# Refining a minibinder against a YbaB/EbfC family protein

The target is a YbaB/EbfC family nucleoid-associated protein from Asanoa: MTVPDPFALAEAVRGLAADPTALQDHLGTVVSGVAAESFTGSALSGGVVATVDGLGALRGIEITETARRRTDNLTLGDAITEAVAAAERTARTTLVSRAAAVALNHRYGAVLTEEQLRRFIPE

The starting design is a 69-residue minibinder: SPPPADLSEEERRELYRSIAREVLRLADEGGDEEEVEVTFRAPGRYRFRIRLRREDGIVRISIEALDPA

Here is the predicted structure of the unmutated complex.
């Protein structure tokens, strides 16, 4: 089984318009499922952890006292920025991978795992 | 809903730096209280609940994004 390239994945998603009803339902299920999940990103070796939902909406930020004591406001602000960006990337990658898996499975009858598809998605 | 979906990269950095500044202010000015909590109104319409808790000798800082008022 050959792992698809990103252009093949993009074209498969665009092909969804050719059979819209069942596929739209499956994609809606994917979005709803991912929206219910939480994704984290970290900075300062785990001293700052951000949590977003599957659509990238920020839910919260946890900061250890050690990280707080060892940083100034510019460094801590940059660490929060990094942690949130990392969480958003993970959520985005997961959403795209699951949507692509649905589209490829629908169009080609192939079964690709979420993990296989992540190899084709830019960071 | 939570920030900051429609901010530029620079605006997001400034937002998080303003949150960091408030966290450090709370940590420095909170004293011996077991829990200190403020609602921080960041630039734009963003609101955050910042909480510092001291439990069993452990200090934890958490920040929760709030819906706009």
């Amino acid at each position: 089984m050959t792992v698809p390239d990103p252009f093949a994945l993009a074209e498969a998603v665009r092909g969804l318009a050719a059979d819209p009803t069942a596929l739209q339902d499956h994609l809606g299920t994917v979005v709803s499922g991912v929206a219910a999940e939480s994704f984290t990103g970290s900075a300062l070796s785990g001293g700052v952890v951000a949590t977003v939902d599957g659509l990238g909406a920020l839910r919260g930020i946890e900061i250890t006292e050690t990280a707080r004591r060892r940083t100034d406001n510019l460094t801590l602000g940059d660490a929060i920025t990094e942690a949130v960006a990392a969480a958003e990337r993970t959520a985005r990658t997961t959403l795209v991978s699951r949507a692509a898996a649905v589209a490829l499975n629908h169009r080609y009858g192939a079964v690709l795992t979420e993990e296989q598809l992540r190899r084709f998605i830019p960071e | 809903s939570p920030p900051p979906a429609d901010l530029s990269e620079e605006e997001r950095r400034e937002l998080y730096r303003s949150i960091a500044r408030e966290v450090l202010r709370l940590a420095d000015e909170g004293g011996d209280e077991e829990e200190v909590e403020v609602t921080f109104r960041a630039p734009g319409r963003y609101r955050f609940r910042i909480r510092l808790r001291r439990e069993d000798g452990i200090v934890r800082i958490s920040i929760e994004a709030l819906d706009p008022a």

The site combines a target strand, Gly60 to Thr64, with a helical surface running from Glu65 to Glu88 and nearby loops. The binder's first helix lies against the helical surface, while its third strand pairs with the target strand. Nothing here is measured: all structures and effects on binding are model predictions.

Each mutant is built from and compared with the current lead, the best design so far. Residues belong to the binder unless identified as the target's.

## 1. R17T

Arg17, in the helix, rests on target Leu74 and Gly77 and forms a salt bridge with target Asp78. The mutant ranks about the same and is set aside. Threonine only grazes the surface, which suggests that the salt bridge is dispensable.

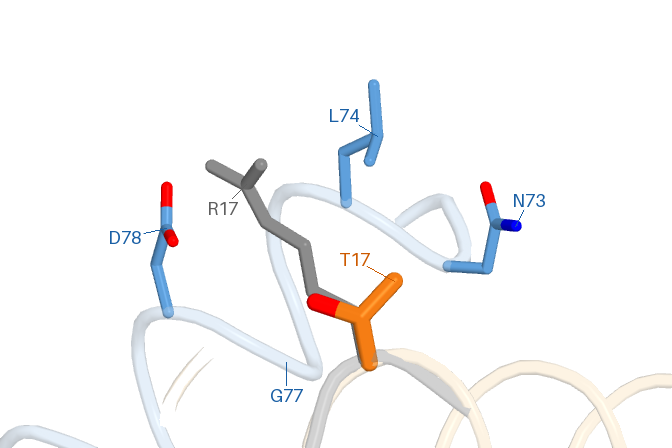
R17T beside target Leu74, Gly77 and Asp78, with the old side chain gray, the new one orange and target residues blue. Here and below, any dashes link polar atoms that lie close in one sampled model; the text goes by what most predictions agree on, which may be fewer bonds.

## 2. L24I, F48E, S62T

Helix residue Leu24 contacts target Arg68, Asp72, Asn73 and Leu76, while strand residues Phe48 and Ser62 merely brush the target. The mutant is a poorer predicted binder. Ile24 keeps only target Asn73 and Leu76, Glu48 makes no lasting contact, and Thr62 remains marginal. Reduced packing at 24 may contribute, but the swaps cannot be separated.

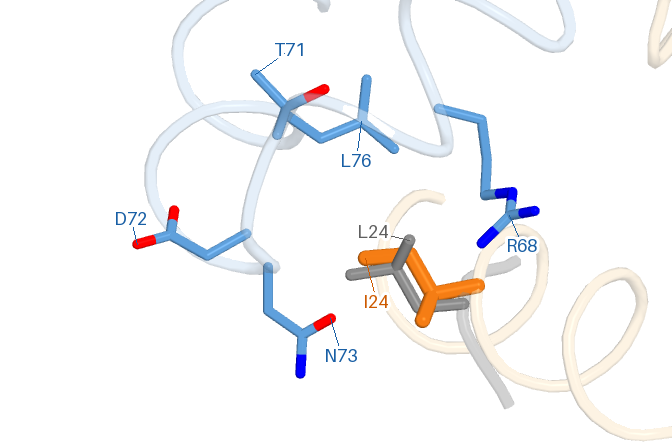
L24I near target Arg68, Asp72, Asn73 and Leu76.

## 3. I58T, I63V

In the third strand, Ile58 has no stable target contact, whereas Ile63 packs against target Ile61 and hydrogen-bonds to it, backbone to backbone. The pair is expected to help, and the mutant becomes the current lead. Val63 preserves both interactions and Thr58 adds none, so the contacts leave the gain unexplained.

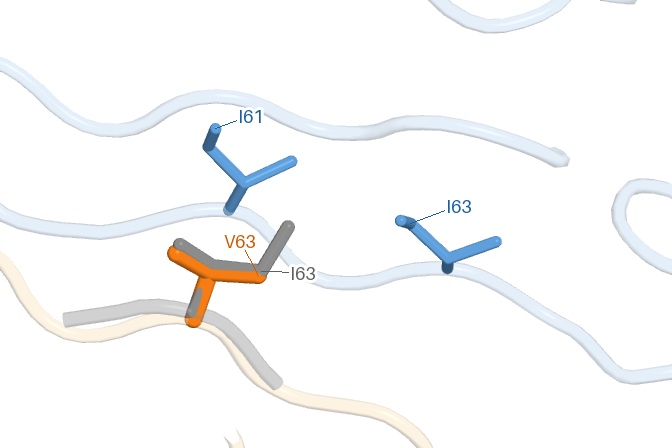
I63V beside target Ile61 and Ile63.

## 4. A27F

Ala27, in the helix, leans on target Arg68. The swap leaves predicted binding essentially unchanged and is not kept. The ring also reaches target Ile63, Thr64 and Glu65, but losses elsewhere, including Arg17's salt bridge, may offset this.

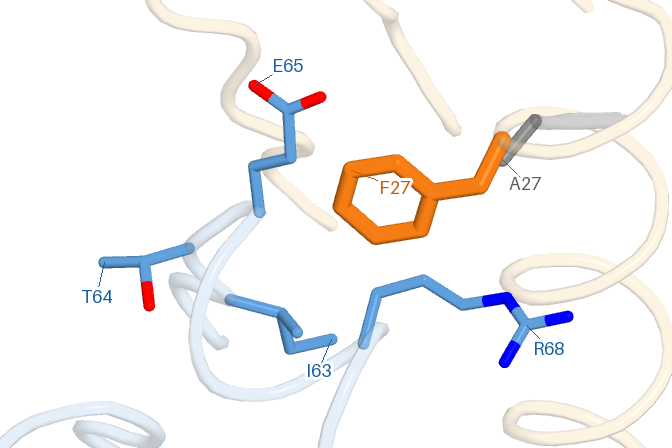
A27F with target Ile63, Thr64, Glu65 and Arg68.

## 5. R12M

Arg12, early in the helix, forms a salt bridge with target Glu88. The swap is expected to hurt. Uncharged methionine finds no consistent partner, implying that positive charge is useful here.

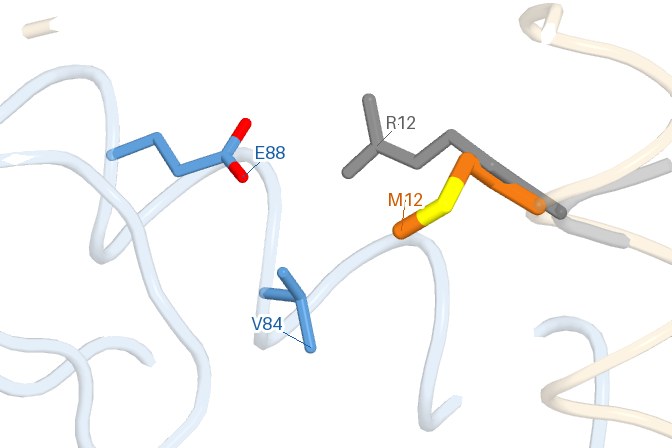
R12M near target Val84 and Glu88.

## 6. V59I

Val59, in the third strand, packs against target Glu65. The swap is predicted to boost binding and joins the current lead. Ile59 also reaches target Arg68 and takes over the backbone hydrogen bond to target Ile63 from binder Ile61. Elsewhere, Ile19 meets target Ile80. The extra carbon probably improves packing while retaining the branched shape that strands favor.

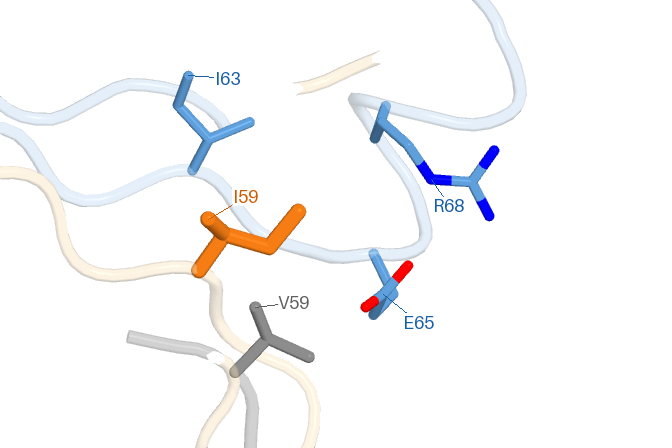
V59I by target Ile63, Glu65 and Arg68, with the old binder overlaid on the new pose.

## 7. A20P

Ala20 sits mid-helix against target Leu76. The mutant is expected to be a much weaker binder. Proline additionally touches target Asn73, Gly77 and Ile80, but Val23 and Leu24 lose contacts. Lacking a backbone amide hydrogen, proline probably distorts the helix.

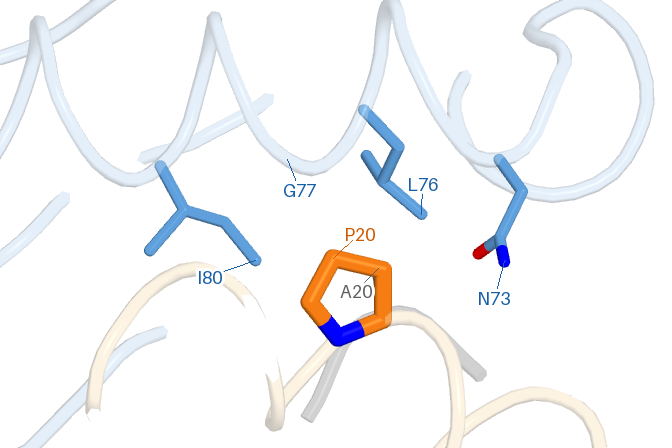
A20P against target Asn73, Leu76, Gly77 and Ile80.

## 8. P2S, S62R

Pro2, in the N-terminal loop, rests on target Ala57, and strand residue Ser62 has no persistent contact. The mutant ranks worse. Ser2 only skims target Ala57, and Arg62 finds no partner. Losing proline's packing or rigidity could matter, though either swap may be responsible.

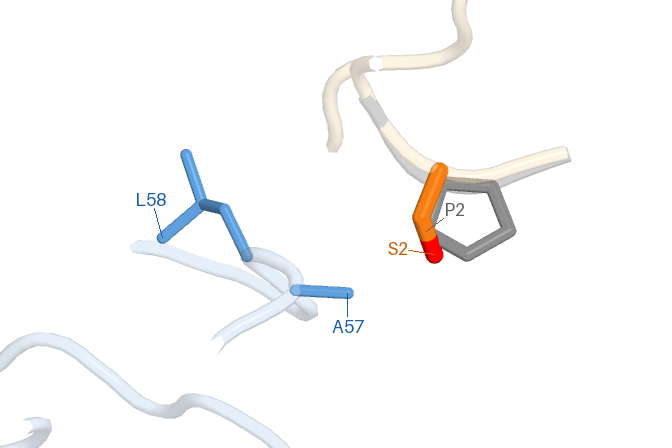
P2S near target Ala57 and Leu58.

## 9. A5F, I19Y

Loop residue Ala5 grazes target Leu55, while helix residue Ile19 packs against target Ile61 and Ile80. Together the swaps are predicted to diminish binding sharply. Phe5 settles on target Leu55 and Gly56, but Tyr19 trades both its partners for target Leu58, and Val23 loses contacts too. Tyrosine may fit this hydrophobic patch badly, although it is not tested alone.

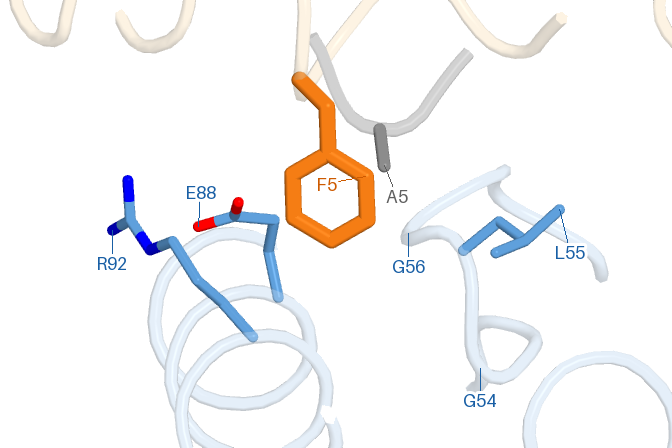
A5F by target Leu55 and Gly56, with the old binder overlaid on the new pose.

## 10. R12K, Y16F, L24N

Along the helix, Arg12 pairs with target Glu88, Tyr16 covers target Ile80, Thr81 and Val84, and Leu24 contacts target Arg68, Asp72, Asn73 and Leu76. The mutant is a better predicted binder, so all three swaps enter the current lead. Lys12 and Phe16 retain their predecessors' contacts, while Asn24 packs less widely but hydrogen-bonds to target Arg68 and Asn73. Those bonds are a plausible, unproven source of the gain.

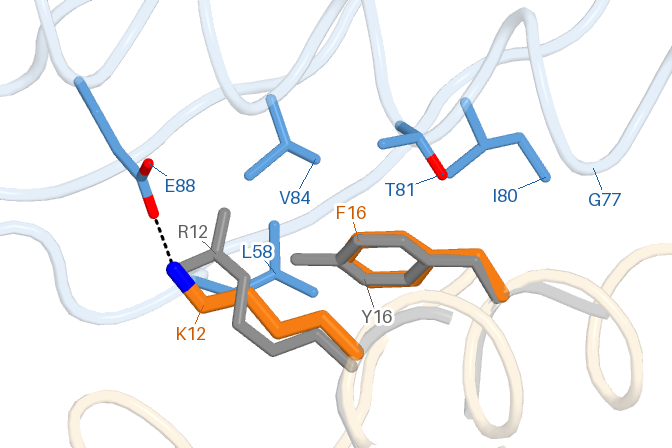
Y16F and R12K with target Ile80, Thr81, Val84 and Glu88.

## 11. N24Y, I59V, V63I

Asn24 hydrogen-bonds to target Arg68 and Asn73. In the strand, Ile59 bonds to the backbone of target Ile63 and touches target Glu65, while Val63 now rests on target Leu58. The combination is expected to hurt.

The pose shifts. Tyr24 packs broadly and hydrogen-bonds to the backbone of target Arg68, Thr71 and Asp72, and binder Ile63 pairs with target Ile61. However, Val59 lacks its backbone bond, and Gly57 and Arg54 lose their links to target Glu65. Disturbed strand pairing may outweigh the new contacts, so tyrosine cannot be singled out.

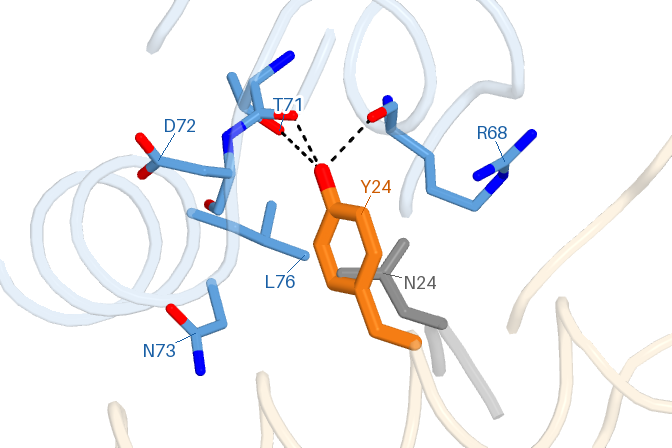
N24Y among target Arg68, Thr71, Asp72, Asn73 and Leu76.

## 12. R21Y, R60H, V63T

Helix residue Arg21 brushes target Asn73. In the strand, Arg60 forms a salt bridge with target Glu62, and Val63 contacts target Leu58. The mutant ranks level with the current lead, which stays. Tyr21 and Thr63 make only glancing contact, while His60 hydrogen-bonds to target Glu62, perhaps standing in for the salt bridge.

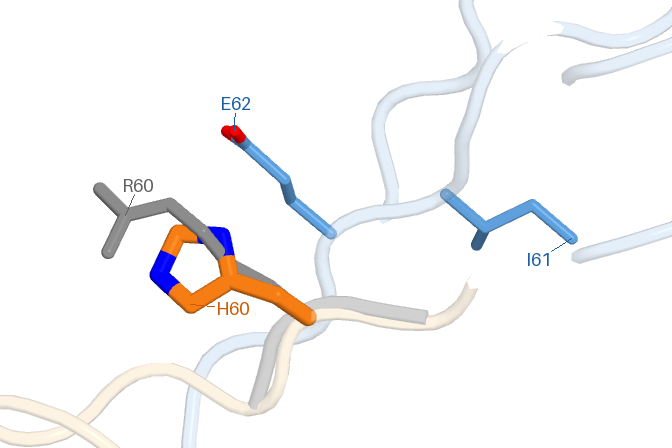
R60H beside target Ile61 and Glu62.

## 13. F16I, V23M

In the helix, Phe16 covers target Ile80, Thr81 and Val84, and Val23 touches target Arg68. The mutant is a far poorer predicted binder. Ile16 no longer reaches target Val84. Met23 adds target Ile63 and Leu76, but Ile19, Ala20 and Asn24 lose packing. Removing the ring, lengthening residue 23, or both may unseat the helix.

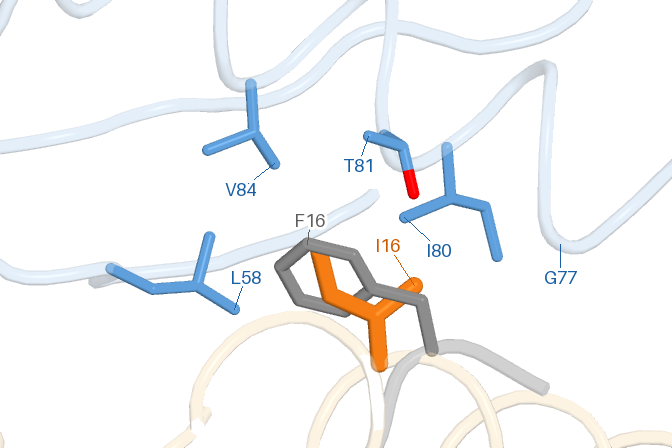
F16I facing target Ile80, Thr81 and Val84.

## 14. N24H

Asn24 lies against target Arg68 and hydrogen-bonds to it and to target Asn73. The mutant is expected to be a stronger binder and becomes the current lead. His24 bonds to target Asn73 and the backbone of target Arg68 and Thr71, while packing on target Arg68, Asp72, Asn73 and Leu76. It appears to unite leucine's coverage with asparagine's polarity. Tyrosine offered similar contacts, but alongside other swaps and in a shifted pose.

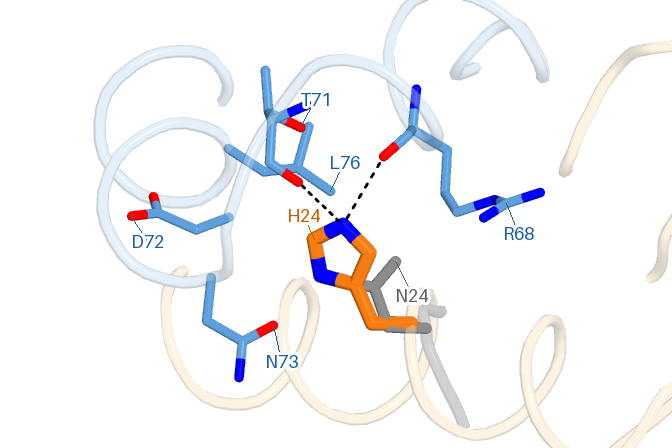
N24H among target Arg68, Thr71, Asp72, Asn73 and Leu76.

## 15. A69Q

Ala69, the C-terminal residue, has no lasting target contact. The swap is predicted to be neutral and is dropped. Glutamine also stays clear of the target, which probably explains the indifference.

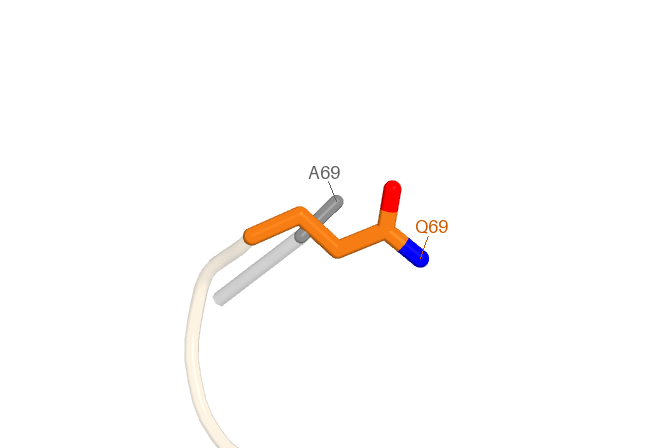
A69Q, with no target residue near enough to draw.

## 16. P4V

Pro4, in the N-terminal loop, has no regular target partner. The mutant ranks much as the current lead does, and proline stays. Valine reaches target Leu58, but this peripheral contact seems to add little.

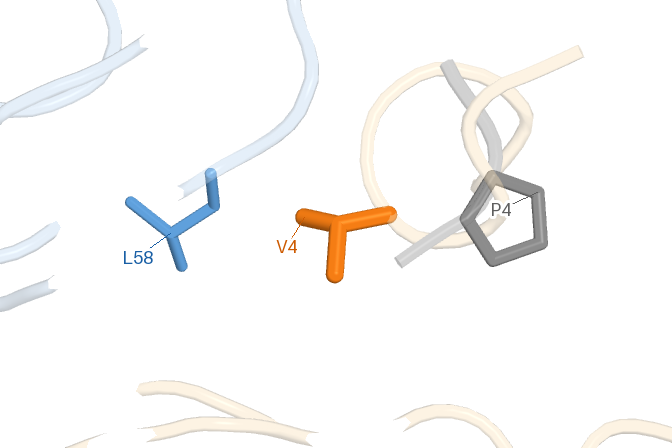
P4V near target Leu58, with the old binder overlaid on the new pose.

## 17. F16Y, R17Q

Phe16 lies across target Ile80, Thr81 and Val84, and its helix neighbor Arg17 rests on target Leu74. Predicted binding is about the same, and neither swap is kept. Tyr16 preserves the ring's contacts, while Gln17 retains target Leu74 and hydrogen-bonds to its backbone. Either ring seems acceptable at 16, and 17 again looks tolerant.

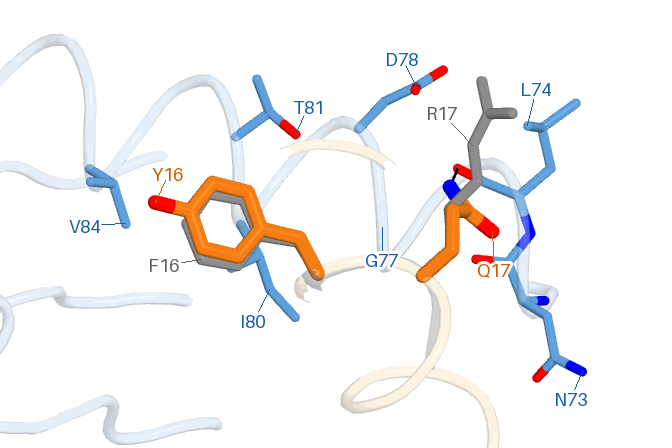
F16Y and R17Q with target Leu74, Ile80, Thr81 and Val84.

## 18. V23P

Val23, within the helix, packs against target Arg68 and Leu76. The mutant ranks far worse. The model cannot place it reliably on the target, so its contacts are unknown. As at position 20, proline probably disrupts the helix.

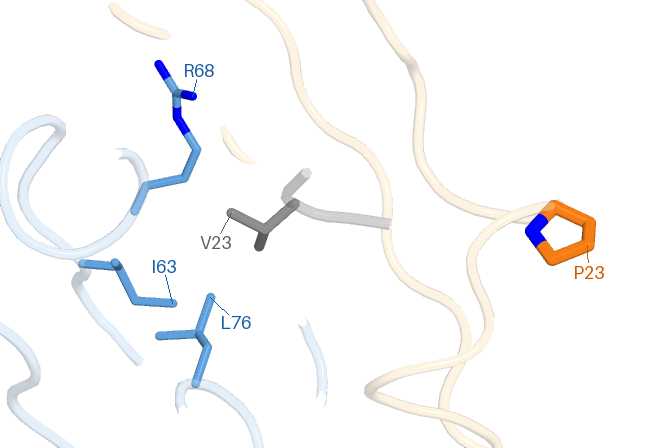
V23P overlaid on the earlier design's pose, near target Ile63, Arg68 and Leu76.

## What this target favors

The best design is mutant 14, which carries R12K, Y16F, L24H, I58T, V59I and I63V. It is a far better predicted binder than the starting design, and its interface is modelled with confidence.

Its sequence is: SPPPADLSEEEKRELFRSIAREVHRLADEGGDEEEVEVTFRAPGRYRFRIRLRREDGTIRISVEALDPA

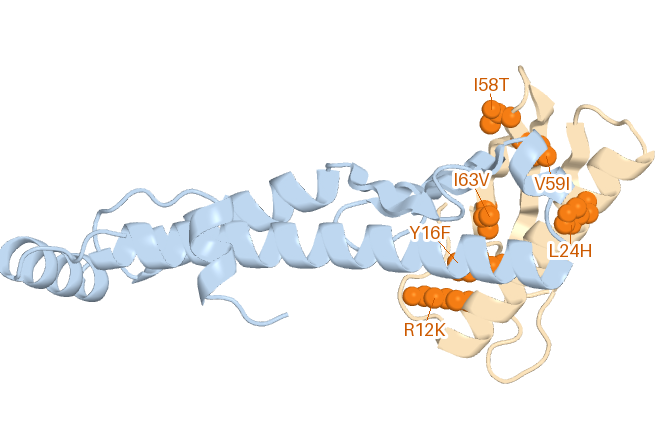
The final complex, with the target pale blue, the binder pale orange and side chains that differ from the start as orange spheres.

Along the helix, the predictions favor a positive charge at 12 for target Glu88 and an aromatic ring at 16 over target Ile80, Thr81 and Val84. The best design keeps compact hydrophobic residues at 19, 20 and 23, against target Ile80, Leu76 and Arg68. At 24, histidine is preferred, apparently because it both packs and hydrogen-bonds around target Arg68 to Asn73.

Along the strand, the predictions favor isoleucine at 59 and intact backbone pairing of binder residues 57, 59 and 61 with target Glu65, Ile63 and Ile61, respectively. Arginine or histidine at 60 can engage target Glu62. Positions 4, 17, 27 and 69 tolerate the swaps tried.

The predictions argue against proline within the helix and against losing the charge at 12. Less certainly, because these swaps come in combinations, they discourage removing the ring at 16 or enlarging 19 or 23. Extra contacts alone do not reliably improve predicted binding, especially when existing ones are lost.